A nanobody against a helical face of a PspA/IM30 protein

How does a binder cover a greasy patch on a helix while satisfying the charges around it? This site on a bacterial PspA/IM30 family protein poses that problem. Its leucine, isoleucine and methionine side chains lie among acids and lysines, which are costly to take out of water unless they find new polar partners. Every structure and binding effect described here is inferred by computation, and none has been measured.

Target sequence: MSDLDKMRKKVRKLQLRAAIAKMALQDLVEGLPGKWADIQEVAEKTQAVNAELDVAKRELASMKNLG

Starting nanobody: QLQLVESGGGLVQAGGSLRLSCTASGRANIMGWFRQGPGKEREFVALINVSGGSTYYADSVKGRFTISRDNAKNTLYLQMNSLKSEDTAVYYCAALQLRKISLEYTPYWGKGTRVTVSS

Folding the sequences together gives this model.
Amino acid sequence: MSDLDKMRKKVRKLQLRAAIAKMALQDLVEGLPGKWADIQEVAEKTQAVNAELDVAKRELASMKNLG
Amino acid sequence: QLQLVESGGGLVQAGGSLRLSCTASGRANIMGWFRQGPGKEREFVALINVSGGSTYYADSVKGRFTISRDNAKNTLYLQMNSLKSEDTAVYYCAALQLRKISLEYTPYWGKGTRVTVSS
């Protein structure tokens, strides 16, 4: 498997994880005010996965441009 | 243990439609469909949250497939329209039990239902 193919798979896995986090965040919003105590934790986890996805997308774009 | 039973698979001509169903023994935060084509790894198709207000689709099926759920019946649906030969696969119902704090999840799988799209 090429390095490019490995990076494409990584981006796809992160996209799925980010979608799951987004759904969890949306469910939290729908459960307010009762779920107020969960806001910080869910937001931090959602931010972390999206940051990881952004880095992976930038790396993938760089690989396509150089190669 | 959460049990999932898929149904609705079959043989259909390209351009046709099928509706898959999945009955669950309980509820999960997120449910979805995955598929595995001949000689391929299992791949993501669609996700839906518990309320049904949020959906997410793989690019390859967006605009052609619609995921929905009926929580009263513990049933998940996949409406597949404009079917192509590349949609041929075993389709698996999935339930993702989400751990609140970590956002990690435990996937539960059905046995699958076969969809064959002929040209």

Numbering runs sequentially along each chain rather than by an antibody scheme, and all mutations are in the binder. At the start, binder Ile30, Phe34, Phe44, Leu47, Tyr56, Leu96 and Tyr105 cover target Leu16, Ala19, Ile20 and Met23. Binder Asn49, Ser51 and Ser54 hydrogen-bond to target Asp27, Glu30 and Gln26, respectively. This design is the current lead until a variant displaces it.

Would you expect Lys100Gly to destabilise the binder–target complex? No, its predicted stability stays about the same. Binder Lys100 has no lasting contact with the target, and neither does the glycine, so there is probably little to lose. The starting design remains the current lead.

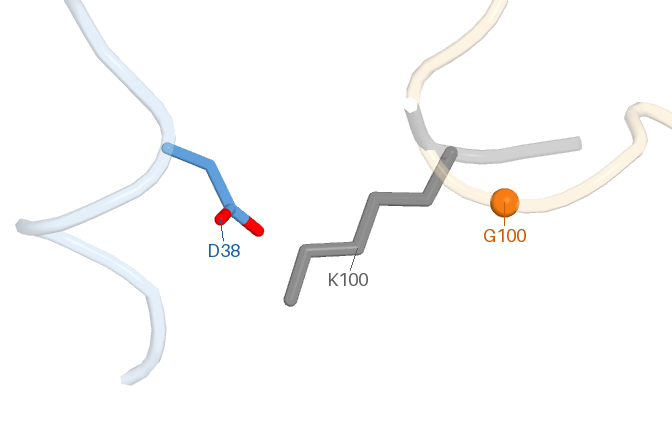
Lys100Gly is shown near target Asp38, with the old side chain gray, the new one orange and target residues blue. In every panel, a dashed line is a polar contact in that particular model; the discussion ignores those that don't recur across predictions.

Is Asn49Tyr with Lys100Tyr something you would regret ordering? Probably, since predicted binding gets worse. Binder Tyr49 keeps the asparagine's contact with target Met23 and its hydrogen bond to Asp27. Binder Tyr100, unlike the lysine, lies against target Ala24, Leu28, Lys35, Asp38 and Val42 and hydrogen-bonds to Asp38. These added contacts do not explain the decline, and neither mutation is kept.

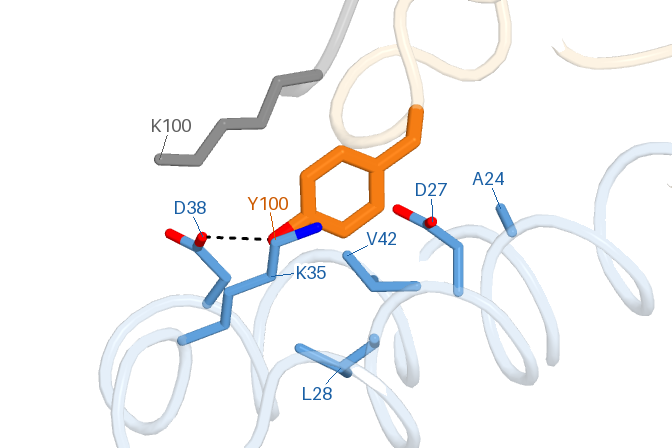
Lys100Tyr is shown with target Ala24, Asp27, Leu28, Lys35, Asp38 and Val42.

Is the variant with Lys100Arg and Tyr105Phe predicted to bind more strongly? Yes, it appears to. Binder Arg100 forms a salt bridge with target Asp38 that the lysine lacked, and its flat guanidinium group is well suited to a carboxylate. Binder Phe105 rests on target Ile20 as the tyrosine did, without a hydroxyl to accommodate. Either change could contribute, and both enter the current lead.

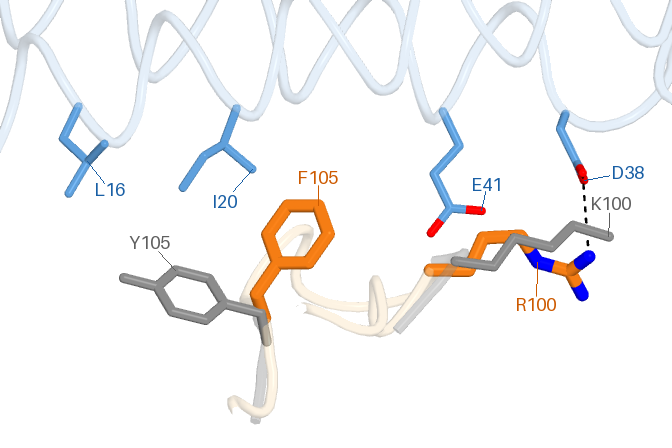
Tyr105Phe and Lys100Arg are shown with target Leu16, Ile20, Asp38 and Glu41.

Would Ile30Pro, Ser51Ala, Tyr56Arg and Leu103Phe together hurt how this binder sticks? Yes, they are predicted to hurt badly. Binder residue 30 leaves target Met23 and only grazes Asp27, while binder Arg56 keeps target Ala19 but loses Leu16. Binder Ala51 trades a faint touch on target Glu30 for a backbone hydrogen bond to Asp27, and binder residue 103 stays against target Lys45. Binder Leu47 also loses target Ile20, so poorer coverage of the nonpolar patch is a plausible cause. The set is dropped.

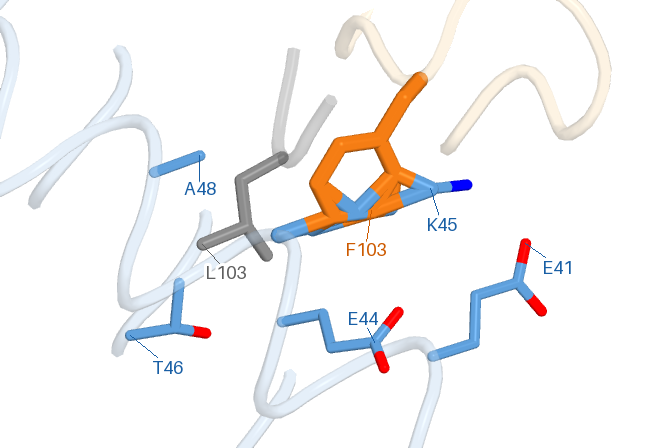
Leu103Phe is shown with target Glu41, Glu44, Lys45, Thr46 and Ala48, with the old binder laid onto the new pose.

What does Gly52Thr do to the strength of the complex? It is predicted to weaken it greatly. Binder Gly52 has no consistent target contact, yet with threonine there the binder cannot be placed reliably. A branched side chain may be hard to fit in this version of the loop, though the contacts cannot establish that. The glycine stays.

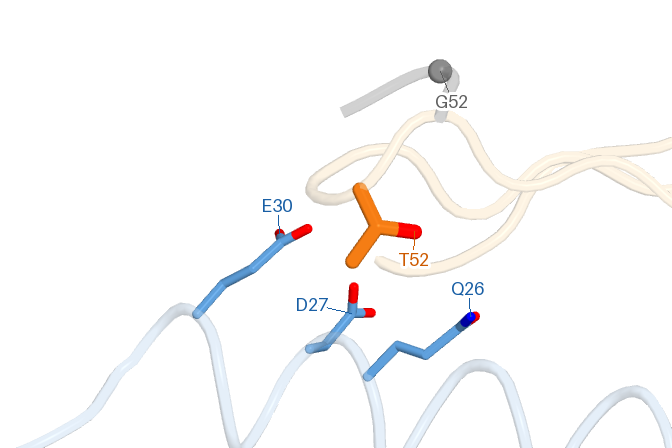
Gly52Thr is laid onto the earlier design's pose beside target Gln26, Asp27 and Glu30.

How would you describe the impact of Gly52Thr with Leu96Ile on binding? Strongly negative, by prediction. Binder Thr52, like the glycine, finds no steady partner. Binder residue 96 moves from brushing target Ile20 to resting on Leu16, while binder Tyr56 loses its hold on that leucine. Gly52Thr alone already fares badly, so the isoleucine cannot be judged separately. Neither is carried forward.

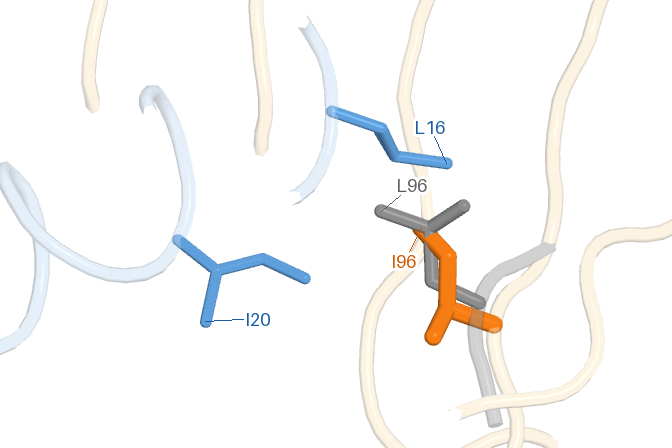
Leu96Ile is shown with target Leu16 and Ile20, with the old binder laid onto the new pose.

Would you expect Leu47Phe, Tyr56Gly, Leu98Val and Ile101Glu to destabilise the complex? Yes, the predicted loss is large, and no dependable binding arrangement emerges. In the current lead, binder Leu47 and Tyr56 cover target Leu16, Ala19, Ile20 and Met23, and binder Leu98 meets target Ala24. Glycine removes a ring from that cover. Glutamate also puts a negative charge where binder Ile101 skims target Glu41 and Lys45. Either could be costly, and all four mutations are discarded.

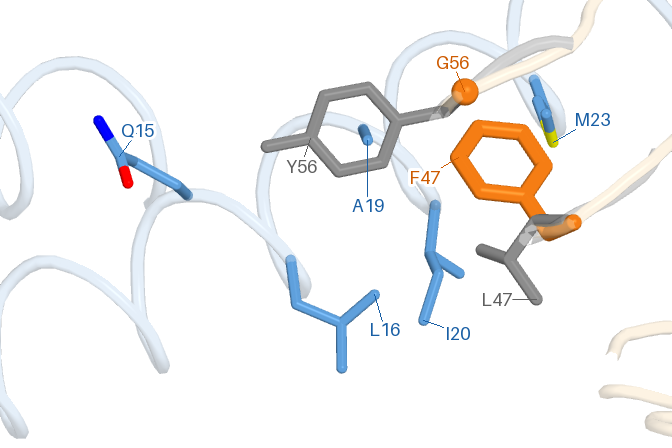
Leu47Phe and Tyr56Gly are laid onto the earlier design's pose beside target Gln15, Leu16, Ala19, Ile20 and Met23.

Would you regret ordering Asn29Asp, Leu47Phe, Ser54Gly and Leu103Val together? Probably, because modelled binding gets much worse and the binder shifts. Binder Phe47 reaches the same target residues as the leucine, but binder Gly54 lacks the hydroxyl to bond with target Gln26. Binder residue 29, now acidic, loses its light touch on target Asp27, perhaps through repulsion. Binder Val103 gives up target Lys45 for a backbone hydrogen bond to Arg17. No single cause can be isolated, and the current lead stands.

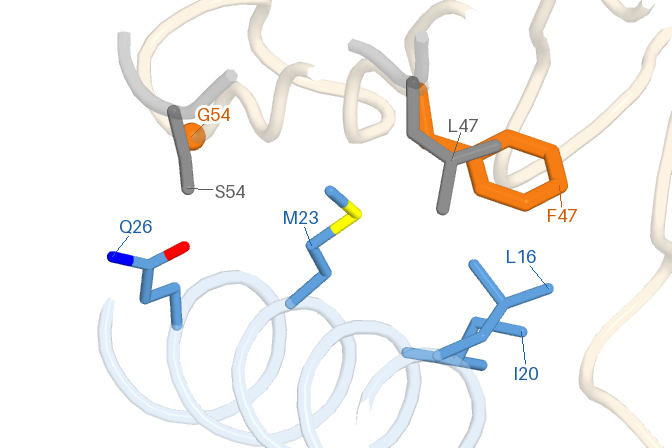
Leu47Phe and Ser54Gly are shown with target Leu16, Ile20, Met23 and Gln26.

Is the variant with Gly52Thr and Ile101Leu predicted to bind more strongly? No, it appears to bind far more weakly. Binder Thr52 now reaches target Glu30. Binder Leu101 lies against target Asp38 and Glu41, with a backbone hydrogen bond to Lys45, where the isoleucine made only glancing contact. However, binder Leu47 loses target Ile20 and binder Tyr56 loses target Leu16. Gains at the charged edge may not repay losses on the nonpolar patch, and the pair is set aside.

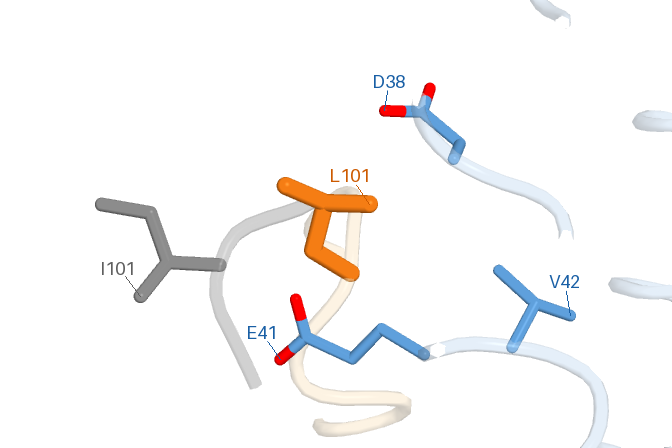
Ile101Leu is shown with target Asp38, Glu41 and Val42, with the old binder laid onto the new pose.

Would Ser51Leu hurt how the binder sticks? No, it is predicted to help. Binder Ser51 hardly reaches target Glu30 in the current lead, whereas leucine settles against it, plausibly using the methylene groups behind the glutamate's charge. Elsewhere, binder Ser102 gains a backbone hydrogen bond to target Lys45, and binder Phe105 reaches target Ala24. Binder Tyr56 and Leu103 lose their packing against target Leu16 and Lys45, respectively, so those losses need not be decisive. Leu51 joins the current lead.

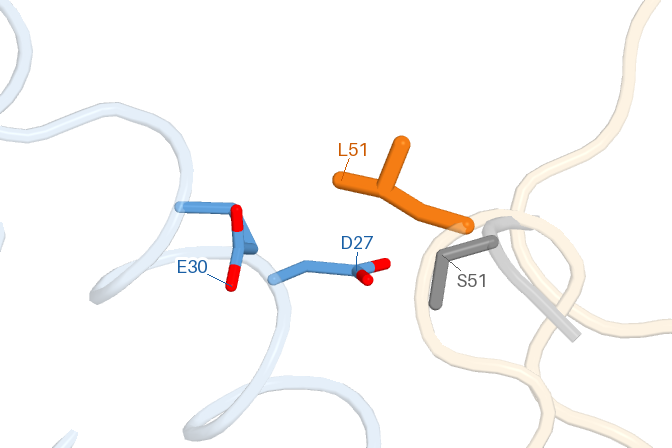
Ser51Leu is shown with target Asp27 and Glu30.

What does Asn49Ser do to the strength of the complex? It weakens the modelled complex. Binder Asn49 touches target Met23 and hydrogen-bonds to Gln26 and Asp27. The shorter serine keeps the contacts with target Met23 and Asp27 but loses Gln26, which may account for the decline in this setting. The current lead is unchanged.

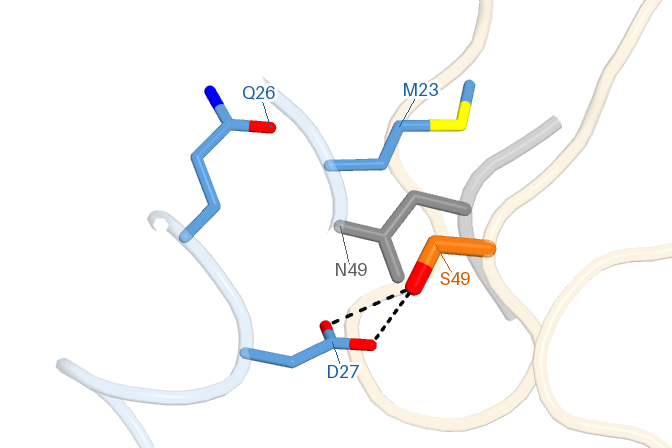
Asn49Ser is shown with target Met23, Gln26 and Asp27.

How would you describe the joint impact of Asn49Ser, Gly52Thr, Ile101Leu and Leu103Tyr on binding? Positive, according to the prediction. Binder Tyr103 retains the leucine's packing against target Asp38 and Glu41, extends it to Val42 and Lys45, and hydrogen-bonds to Asp38, though its backbone bond to Lys45 goes. A ring tipped with a hydroxyl suits such a mixed surface. Binder Ser49 keeps only its bond to target Asp27, while binder Thr52 meets target Asp27 and Glu30, which the glycine did not. Binder residue 101 has no stable contact before or after.

Three of these mutations have already appeared in poorer variants. Perhaps threonine fits beside Leu51 and a smaller residue 49, or perhaps Tyr103 outweighs the costs. Nothing here separates those readings, and all four pass into the current lead.

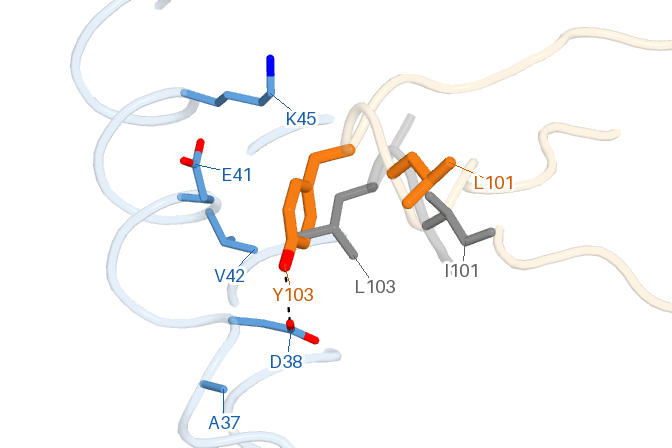
Leu103Tyr and Ile101Leu are shown with target Ala37, Asp38, Glu41, Val42 and Lys45.

Would you expect Ser49Gln, Leu96Ile, Ser102Phe and Tyr103Trp to destabilise the complex? Yes, severe destabilisation is predicted. The replaced binder residues hydrogen-bond to target Asp27, Lys45 and Asp38 and help cover Ile20. Three replacements are bulkier and could crowd the interface, but the variant's placement is too uncertain to reveal new contacts. None is retained.

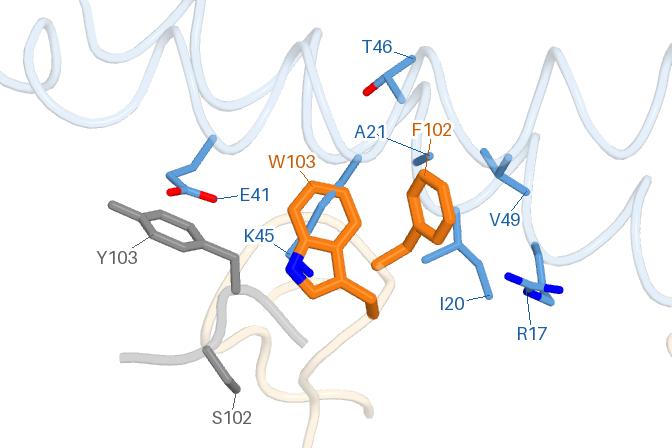
Tyr103Trp and Ser102Phe are laid onto the earlier design's pose beside target Arg17, Ile20, Ala21, Glu41, Lys45, Thr46 and Val49.

Is Ile30Leu with Ser49Tyr an order you would regret? Probably, as expected binding falls sharply and no credible pose is found. Binder Ile30 sits on target Ile20 and Met23, and leucine changes the branching there. Tyrosine puts a large ring where binder Ser49 bonds to target Asp27. A poorer fit at either position is possible, and the current lead stays.

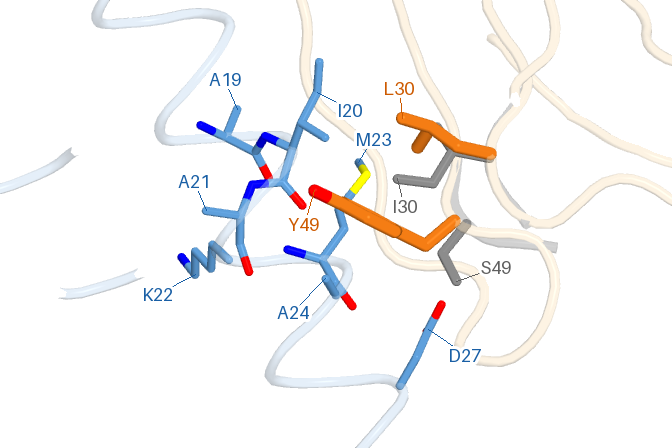
Ser49Tyr and Ile30Leu are laid onto the earlier design's pose beside target Ala19, Ile20, Ala21, Lys22, Met23, Ala24 and Asp27.

Is the variant with Leu51Tyr and Phe105Met predicted to bind more strongly? No, it appears weaker. Binder Tyr51 meets target Asp27 and Glu30 as the leucine does. Binder Met105, however, only skims target Ile20 and Ala24, where phenylalanine sits closely, and binder Tyr103 loses target Val42. A flexible chain may cover this surface less well than a ring, although the mutations are not tested apart. Both are dropped.

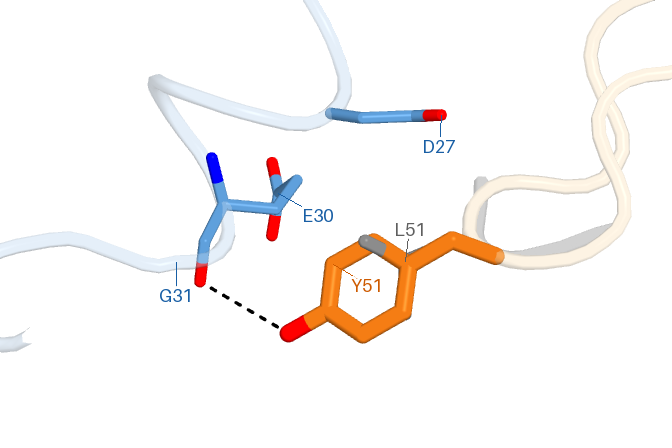
Leu51Tyr is shown with target Asp27, Glu30 and Gly31.

Would Leu47Met, Ile48Ser, Ser49Tyr and Leu51Lys hurt how the binder sticks? Yes, they are predicted to hurt greatly, leaving no trustworthy pose. In the current lead, binder Leu47 spans target Leu16, Ile20 and Met23, and binder Ile48 brushes that methionine. Binder Ser49 and Leu51 engage the target's Asp27 and Glu30 region. Lysine might seem suited to those acids, but any attraction apparently fails to offset the other changes. The set is not adopted.

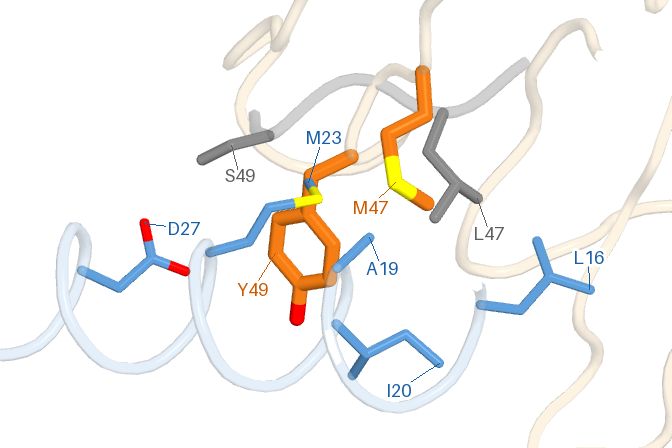
Leu47Met and Ser49Tyr are laid onto the earlier design's pose beside target Leu16, Ala19, Ile20, Met23 and Asp27.

The best design overall carries Asn49Ser, Ser51Leu, Gly52Thr, Lys100Arg, Ile101Leu, Leu103Tyr and Tyr105Phe. It is predicted to bind far better than the start, with a confidently modelled interface.

Final nanobody: QLQLVESGGGLVQAGGSLRLSCTASGRANIMGWFRQGPGKEREFVALISVLTGSTYYADSVKGRFTISRDNAKNTLYLQMNSLKSEDTAVYYCAALQLRRLSYEFTPYWGKGTRVTVSS

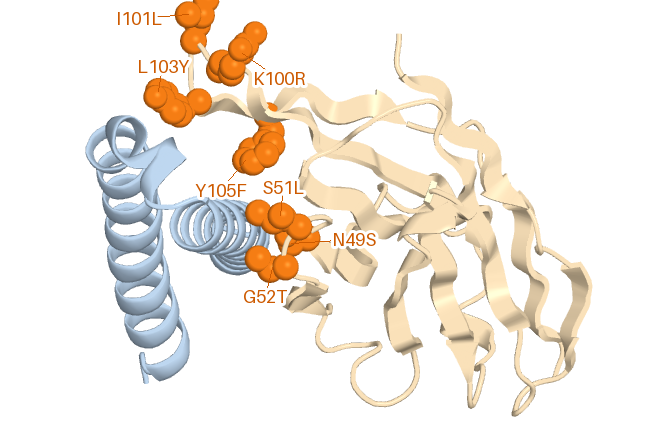
The whole final complex shows the target in pale blue and the binder in pale orange, with side chains that differ from the start as orange spheres.

The predictions favor a binder that keeps target Leu16, Ala19, Ile20, Met23 and Ala24 under aliphatic and aromatic side chains, here binder Ile30, Phe34, Phe44, Leu47, Tyr56, Leu96 and Phe105. Around that patch, binder Glu41 pairs with target Lys9, binder Ser54 and Ser49 bond to target Gln26 and Asp27, and binder Ser102 makes a backbone bond to target Lys45.

Against the target's acids, they favor packing as well as hydrogen bonds. Binder Leu51 is the one mutation predicted to help on its own, while Thr52 and Tyr103 are supported only in combination. Binder Arg100 also arrives in an improved variant, but its salt bridge is not among the final contacts.

They disfavor variants that strip the nonpolar cover or put tyrosine or glutamine at binder position 49, though those changes always come with others. They also caution against using Asn49Ser or Gly52Thr alone, since each lowers predicted binding when introduced by itself.